# A nanobody interface on a Serratia ANR family regulator

An arginine on one of the target's helices marked this site, meeting two acidic side chains and the backbone of the starting nanobody. The target was an ANR family transcriptional regulator from Serratia, possibly just one domain of it. All structures and binding effects here were computed, so even the plausible ones are only predictions.

Target: MSTLSDETPLDMSDALTPQARLRAVMQQAAQFERDGLFDDATLCWQRGAELSARENERHWCEARALLCQKRGLRGDDVYTR

Starting nanobody: QVQLQESGGGLEQAGDSLRLSCAASGLTSSNPTIGWFRQAPGKEREFVAYISTSDGSTYYTNSVKGRFTISRDNAKNTVYLQMNSLKPEDTAVYYCARILLPIPGVEVGDAAYWGQGTQVTVSS

Folding the sequences together gives this model.
């Protein structure tokens, strides 16, 4: 049984579930971090915190956002190195 | 960071065409994904279109598909929204923004670095 038991597959593949959206946001935030784009990573982790339904996920996203924010303020961003 | 400025808005008749421009400037080591959103009177801001920086693929909300075309001129750091077959329901302030999460089903919360907006009004 597909995840779209009553819907057309293509249109629903364009509509992420809240959990899938959170996973995508966290993956993107981590990628920004790996690329040294700390201002972007900060915003993306903050978005992850907004989407989190669980306290531990929200705290994780908030902690990563703060770390990235501090790195951006220190000038560690790849753009400013 | 990237700074965005929209231009090209105006008053048009239904069935007419209009092209919006989003000029990108600022210090960046990457080519940011830029998209368009719009906010009609009394409604929430909604996604319209974006163009992927990785492969140039375009994504559109269903209500504009086939009528609007998004494109990018890398030499000018400008993203365009060509709006054809305009309808009164296209009346809105149009905003460009950096798409932080360039996936299908982009929401307002997935975007940042918003431009100031440009008004498009379509009379019947």
């Amino acid at each position: 049984m597909s995840t779209l038991s009553d819907e057309t597959p293509l249109d629903m593949s364009d509509a992420l579930t809240p959990q899938a959206r959170l996973r995508a946001v966290m993956q993107q935030a981590a990628q920004f971090e790996r690329d040294g784009l700390f201002d972007d990573a900060t915003l993306c982790w903050q978005r992850g915190a907004e989407l989190s339904a669980r306290e531990n996920e929200r705290h994780w996203c908030e902690a990563r956002a703060l770390l990235c924010q501090k790195r951006g303020l220190r000038g560690d961003d790849v753009y400013t190195r | 960071q990237v700074q965005l400025q929209e231009s090209g808005g105006g008053l048009e008749q239904a069935g007419d065409s209009l092209r919006l421009s989003c000029a990108a400037s600022g210090l960046t080591s990457s080519n940011p994904t830029i998209g368009w959103f719009r906010q009609a009177p009394g409604k929430e801001r909604e996604f319209v279109a974006y163009i992927s920086t990785s492969d140039g693929s375009t994504y559109y909300t269903n209500s504009v598909k086939g009528r609007f075309t998004i494109s990018r001129d890398n030499a000018k750091n400008t993203v365009y929204l060509q709006m054809n077959s305009l309808k009164p329901e296209d009346t809105a302030v149009y905003y460009c923004a950096r798409i932080l999460l360039p996936i299908p089903g982009v929401e307002v919360g997935d975007a940042a670095y918003w431009g100031q907006g440009t008004q498009v009004t379509v009379s019947s």

Numbering is sequential along each chain, with no antibody scheme. Mutated residues always belong to the binder, and their contacts to the target.

The binder began by relying mostly on CDR3. Its Glu107 and Asp110 formed salt bridges with target Arg21 and Arg47, while its Leu100, Leu101 and Ile103 covered hydrophobic surface. Each trial was built on, and compared with, the best design so far.

## CDR3 along the Asp40–Arg47 helix

Trial 1, Ala112→Leu, enlarged a residue that only grazed target Leu43. The predicted effect on binding was strongly unfavorable. No reliable pose emerged, leaving no contacts to explain why.

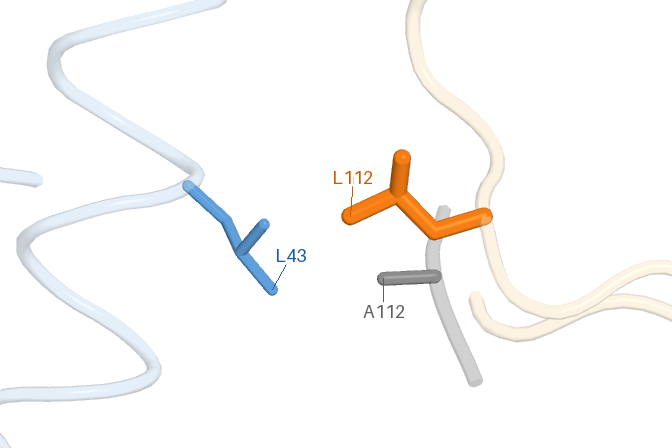
Ala112→Leu beside Leu43, with the old side chain gray, the new one orange and target residues blue. Here and below, any dashes link polar atoms that lie close in one sampled model; only those that persist from model to model count as bonds in the text.

Trial 2, Gly109→Trp, replaced a glycine whose backbone hydrogen-bonded to Arg47. Our model suggested that it hindered recognition. Tryptophan kept that bond and reached Glu50 and Leu51, but binder Glu107 and Asp110 both lost their salt bridges to Arg47, probably outweighing the added packing.

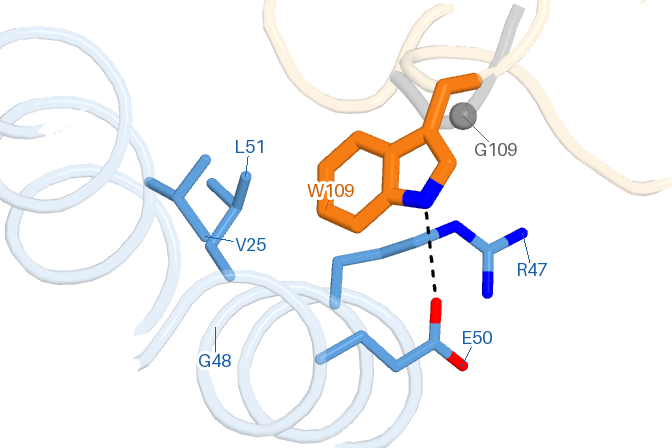
Gly109→Trp near target Arg47, Glu50 and Leu51.

Trial 3 was Leu100→Ile/Glu107→Asp. The leucine had lain against Phe32, Asp40 and Leu43, and the glutamate had bridged both arginines. Predicted affinity was lower. Ile100 touched Leu43 and Cys44, while Asp107 held only Arg47, perhaps being too short to span both. Either mutation could have been responsible.

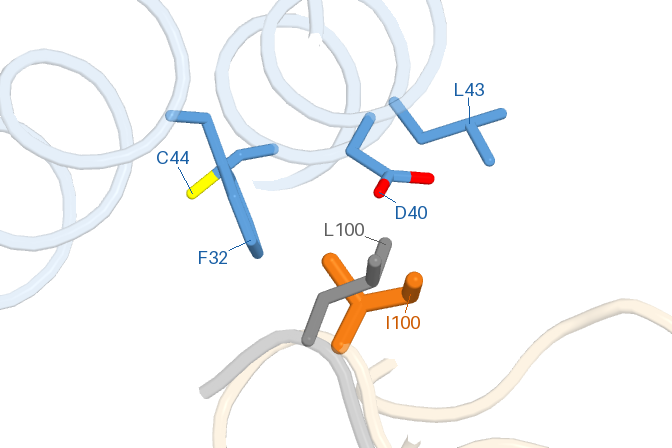
Leu100→Ile among target Phe32, Asp40, Leu43 and Cys44.

Trial 4, Thr33→Val/Ala112→Leu, paired a CDR1 residue lacking steady contact with the alanine beside Leu43. The computed effect was favorable, and both mutations were carried forward. The pose shifted: Leu112 packed against Leu43, and binder Leu100 moved from there to Cys44 and Arg47. Since Leu112 had fared badly alone, Val33 apparently helped accommodate it, despite making no steady contact itself.

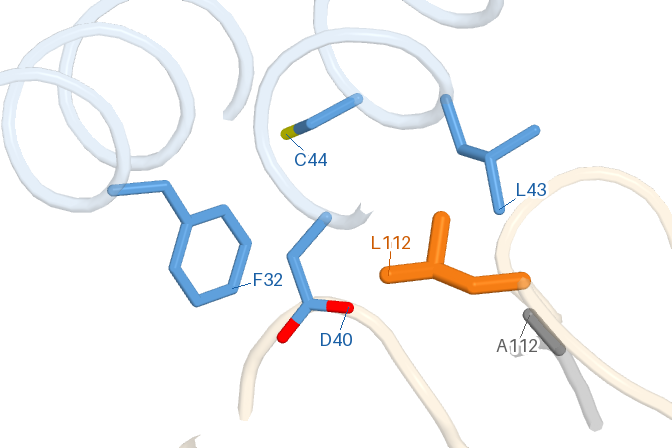
Ala112→Leu near target Phe32, Asp40, Leu43 and Cys44.

## The CDR1 edge and the middle of the site

Trial 5 was Thr28→Tyr/Leu100→Ile/Asp110→Trp. The threonine had brushed Leu37, Asp40 and Tyr79, the leucine had rested on Val25, Cys44 and Arg47, and the aspartate had bridged both arginines. Our model suggested greatly impaired recognition and found no dependable pose. Losing the charge at 110 was a plausible cause, though not isolated.

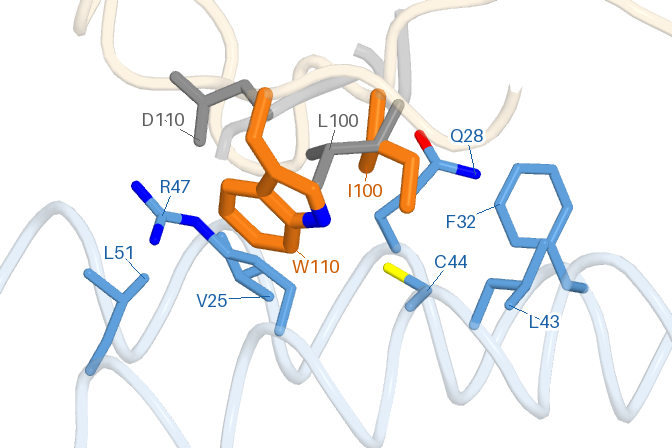
Leu100→Ile/Asp110→Trp laid onto the earlier pose, near target Val25, Cys44 and Arg47.

Trial 6, Thr28→Trp, changed only that lightly touching threonine. Modelled affinity was much lower. Tryptophan merely skimmed Tyr79 and Thr80, and the pose shifted, costing binder Leu100, Leu101 and Tyr113 their packing against target Arg47, Ala24 and Leu43, respectively. Some new contacts formed, but the large ring seemed to unsettle CDR3 from afar.

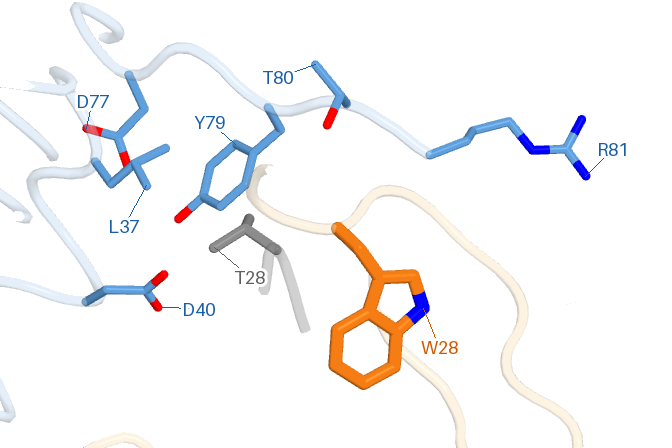
Thr28→Trp near target Leu37, Tyr79 and Thr80.

Trial 7, Ser29→Gly/Leu100→Gly/Asp110→Trp, altered a serine in faint contact with Leu37 and Asp40, the leucine on Val25, Cys44 and Arg47, and the bridging aspartate. The prediction was strongly unfavorable for binding, with no credible pose. Removing a hydrophobic anchor and a charge together probably left too little to position the loop.

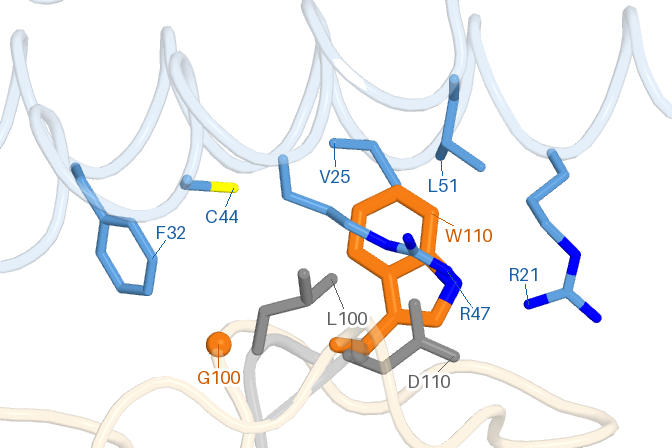
Leu100→Gly/Asp110→Trp laid onto the earlier pose, near target Arg21, Val25, Cys44 and Arg47.

Trial 8, Thr28→Pro/Ser29→Ala, removed two hydroxyl groups lying loosely by Leu37 and Asp40. Our model suggested poorer recognition. Proline packed against Leu37, while alanine had no lasting contact. This partly acidic edge may prefer polar residues, or proline may have constrained the loop.

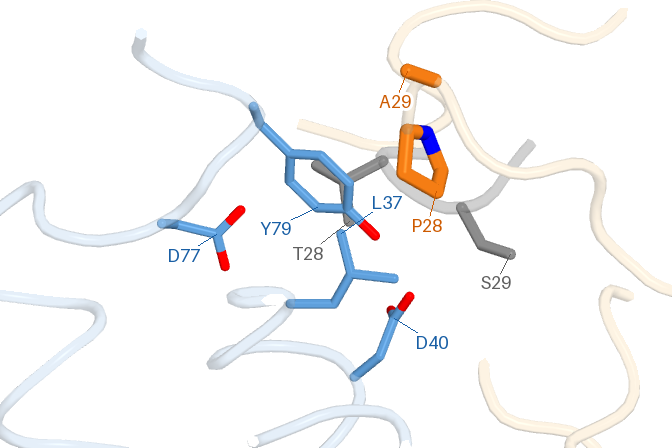
Thr28→Pro/Ser29→Ala near target Leu37, Asp40 and Tyr79.

## CDR3 around Arg21

Trial 9, Leu101→Phe, enlarged a side chain resting on Ala24 and Gln28. Expected affinity was lower. The ring kept both contacts and added Val25, while binder Pro104 traded target Asp14 for Met12. The extra bulk may have nudged the loop out of place.

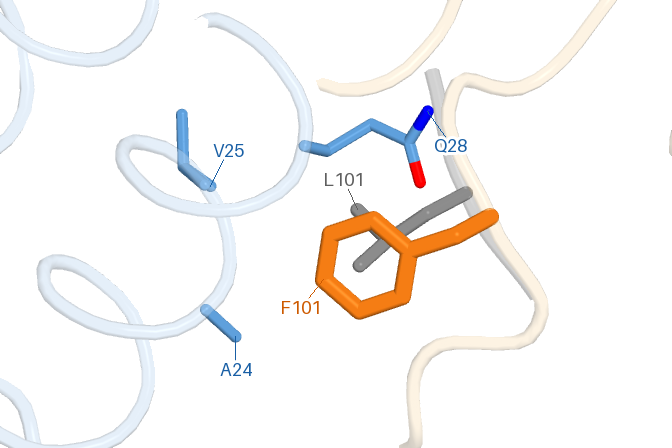
Leu101→Phe against target Ala24, Val25 and Gln28.

Trial 10, Pro104→Gly/Leu112→Ala, trimmed residues packed against Asp14 and Leu43, respectively. The predicted effect was unfavorable. The pose shifted, Gly104 made a backbone hydrogen bond to Arg21, and Ala112 hardly reached Leu43. A floppier loop, the lost leucine packing or both could account for the result.

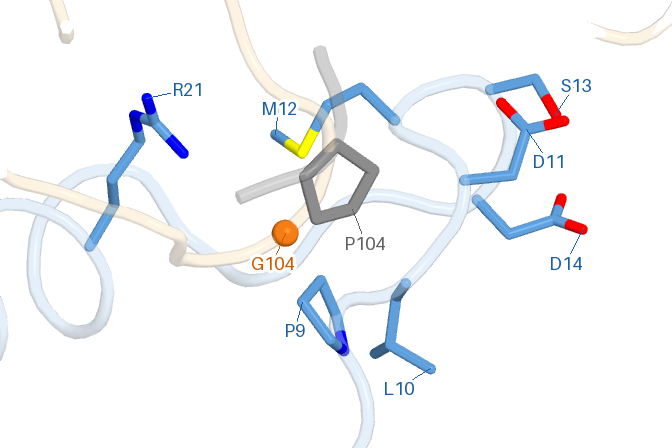
Pro104→Gly near target Asp14 and Arg21.

Trial 11, Thr28→Leu/Pro104→Gln, replaced the threonine at the Leu37 edge and the proline on Asp14. Our model suggested far poorer recognition. In a shifted pose, Leu28 found no steady partner and Gln104 lay against Ser13 and Asp14. Proline's rigidity may have mattered, though neither of its replacements was tested alone.

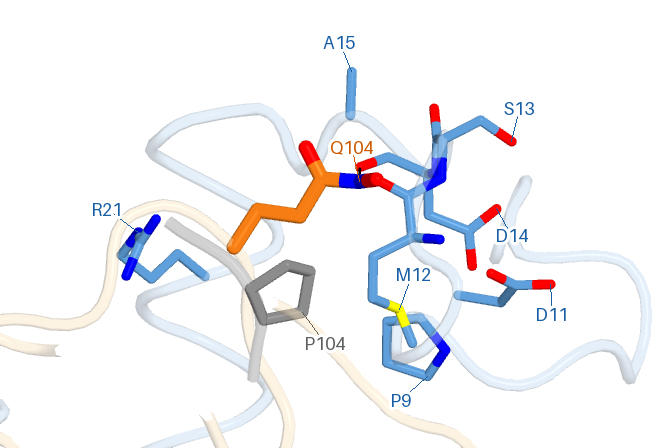
Pro104→Gln near target Ser13, Asp14 and Arg21.

Trial 12, Ser29→Asp/Asp110→Thr, changed the serine near Leu37 and Asp40 and the aspartate bridging both arginines. Computed affinity was much lower, and no trustworthy pose remained. Threonine cannot form salt bridges, so the lost charge was again a suspect, although Asp29 might also have been repelled by target Asp40.

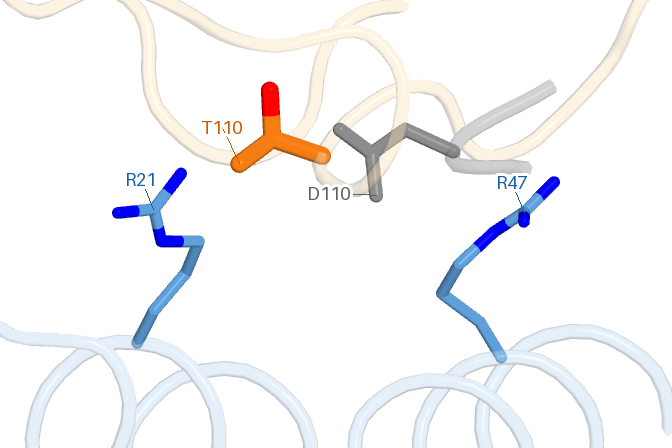
Asp110→Thr beside target Arg21 and Arg47.

Trial 13, Ile103→Met, replaced a branched side chain packed against Leu16. The modelled effect was favorable, and the mutation was kept. Methionine held Leu16 and also lay against Arg21, suggesting that a longer, flexible chain fitted this spot better.

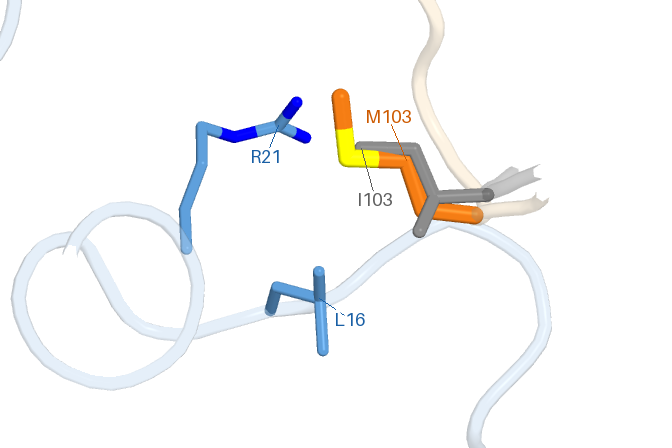
Ile103→Met beside target Leu16 and Arg21.

## CDR2 and the rim of the site

Trial 14, Tyr59→Phe/Leu101→Thr, changed a CDR2 residue without steady contact and the leucine on Ala24 and Gln28. Our model suggested severely hindered recognition. Phe59 remained unengaged, Thr101 exchanged Ala24 for Val25, and binder Leu100 slid from Val25 and Arg47 to Phe32 and Leu43. The small, polar threonine was the likelier cause, though it was not tried separately.

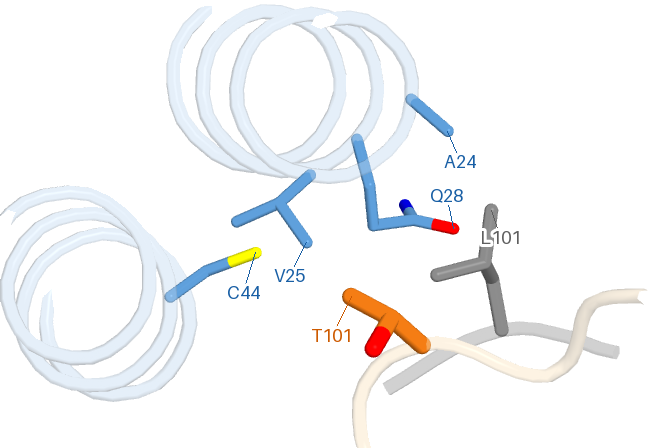
Leu101→Thr near target Ala24, Val25 and Gln28.

Trial 15 was Thr28→Lys/Thr53→Leu/Tyr59→Arg. Thr28 by then rested on Leu37 and Tyr79, while the two CDR2 residues had no stable contacts. Predicted affinity was higher, and all three mutations were carried forward. Lys28 touched Tyr79, Leu53 stayed unengaged, and Arg59 formed a salt bridge with Asp14. That charge pair offered a plausible but unproven explanation.

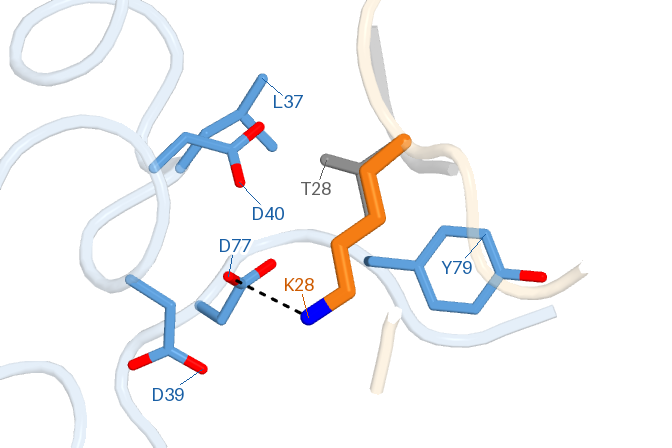
Thr28→Lys near target Leu37, Asp40 and Tyr79.

Trial 16, Lys28→Thr, reversed the mutation beside Tyr79. The computed effect was about neutral, and lysine stayed. Threonine also packed against Tyr79 and hydrogen-bonded to Asp40. With the two interchangeable, the previous gain probably came from CDR2.

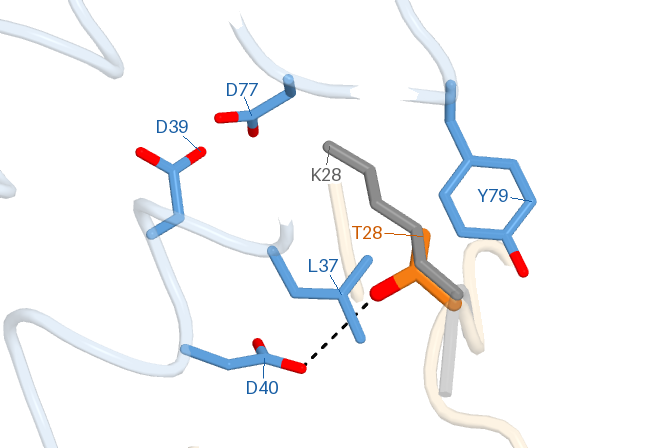
Lys28→Thr near target Asp40 and Tyr79.

Trial 17 was Arg98→Ser/Val106→Ile/Gly109→Glu. The arginine by then only brushed Phe32 and Asp40, the valine grazed Arg21, and the glycine's backbone bonded to Arg47. Our model suggested essentially unchanged recognition, and the mutations were not kept. Ser98 and Ile106 made no steady contacts, while Glu109 packed against Arg47 without a salt bridge. Little of value seemed to be gained or lost.

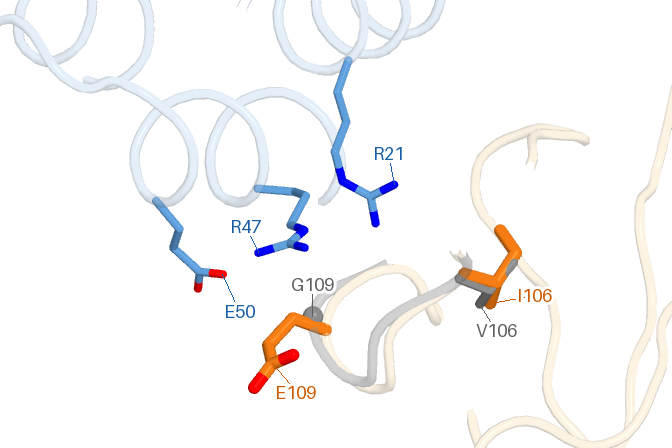
Gly109→Glu/Val106→Ile near target Arg21, Arg47 and Glu50.

## The complete interface

The best design overall came from trial 15 and carried Thr28→Lys/Thr33→Val/Thr53→Leu/Tyr59→Arg/Ile103→Met/Ala112→Leu. It was predicted to bind far better than the starting nanobody, with a confidently modelled interface.

Final nanobody: QVQLQESGGGLEQAGDSLRLSCAASGLKSSNPVIGWFRQAPGKEREFVAYISLSDGSTRYTNSVKGRFTISRDNAKNTVYLQMNSLKPEDTAVYYCARILLPMPGVEVGDALYWGQGTQVTVSS

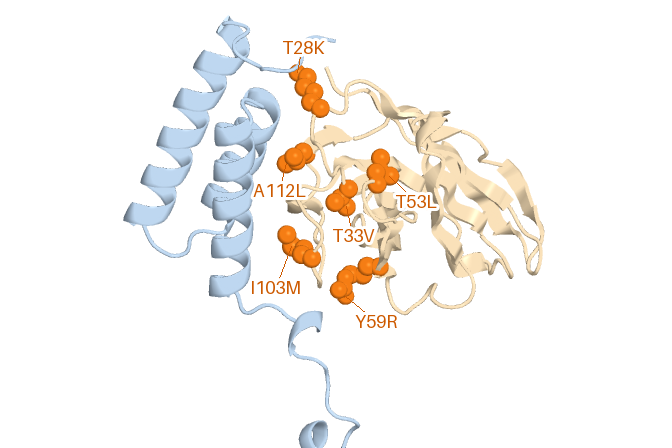
The final complex, with the target pale blue, the binder pale orange and side chains that differ from the start as orange spheres.

The predictions favored acidic residues facing target Arg21 and Arg47. Binder Asp110 bridged both, supported by Glu107 and by backbone hydrogen bonds from positions 104, 105 and 109. They also favored aliphatic packing: binder Leu100 on target Val25 and Cys44, Leu101 on Ala24 and Gln28, Met103 on Leu16, and Leu112 on Phe32 and Leu43, provided binder Val33 accompanied it. At the rim, binder Arg59 and Pro104 met target Asp14, and binder Tyr113 hydrogen-bonded to target Asp40. Position 28 accepted threonine or lysine.

The models argued against tryptophan at 28 or 109 and phenylalanine at 101. Less directly, since other mutations came along, they disfavored replacing Asp110, Leu100 or Pro104, shortening Glu107, and putting threonine at 101. Extra contacts appeared not to pay when they disturbed CDR3's hold on the two target arginines and the hydrophobic surface beside them.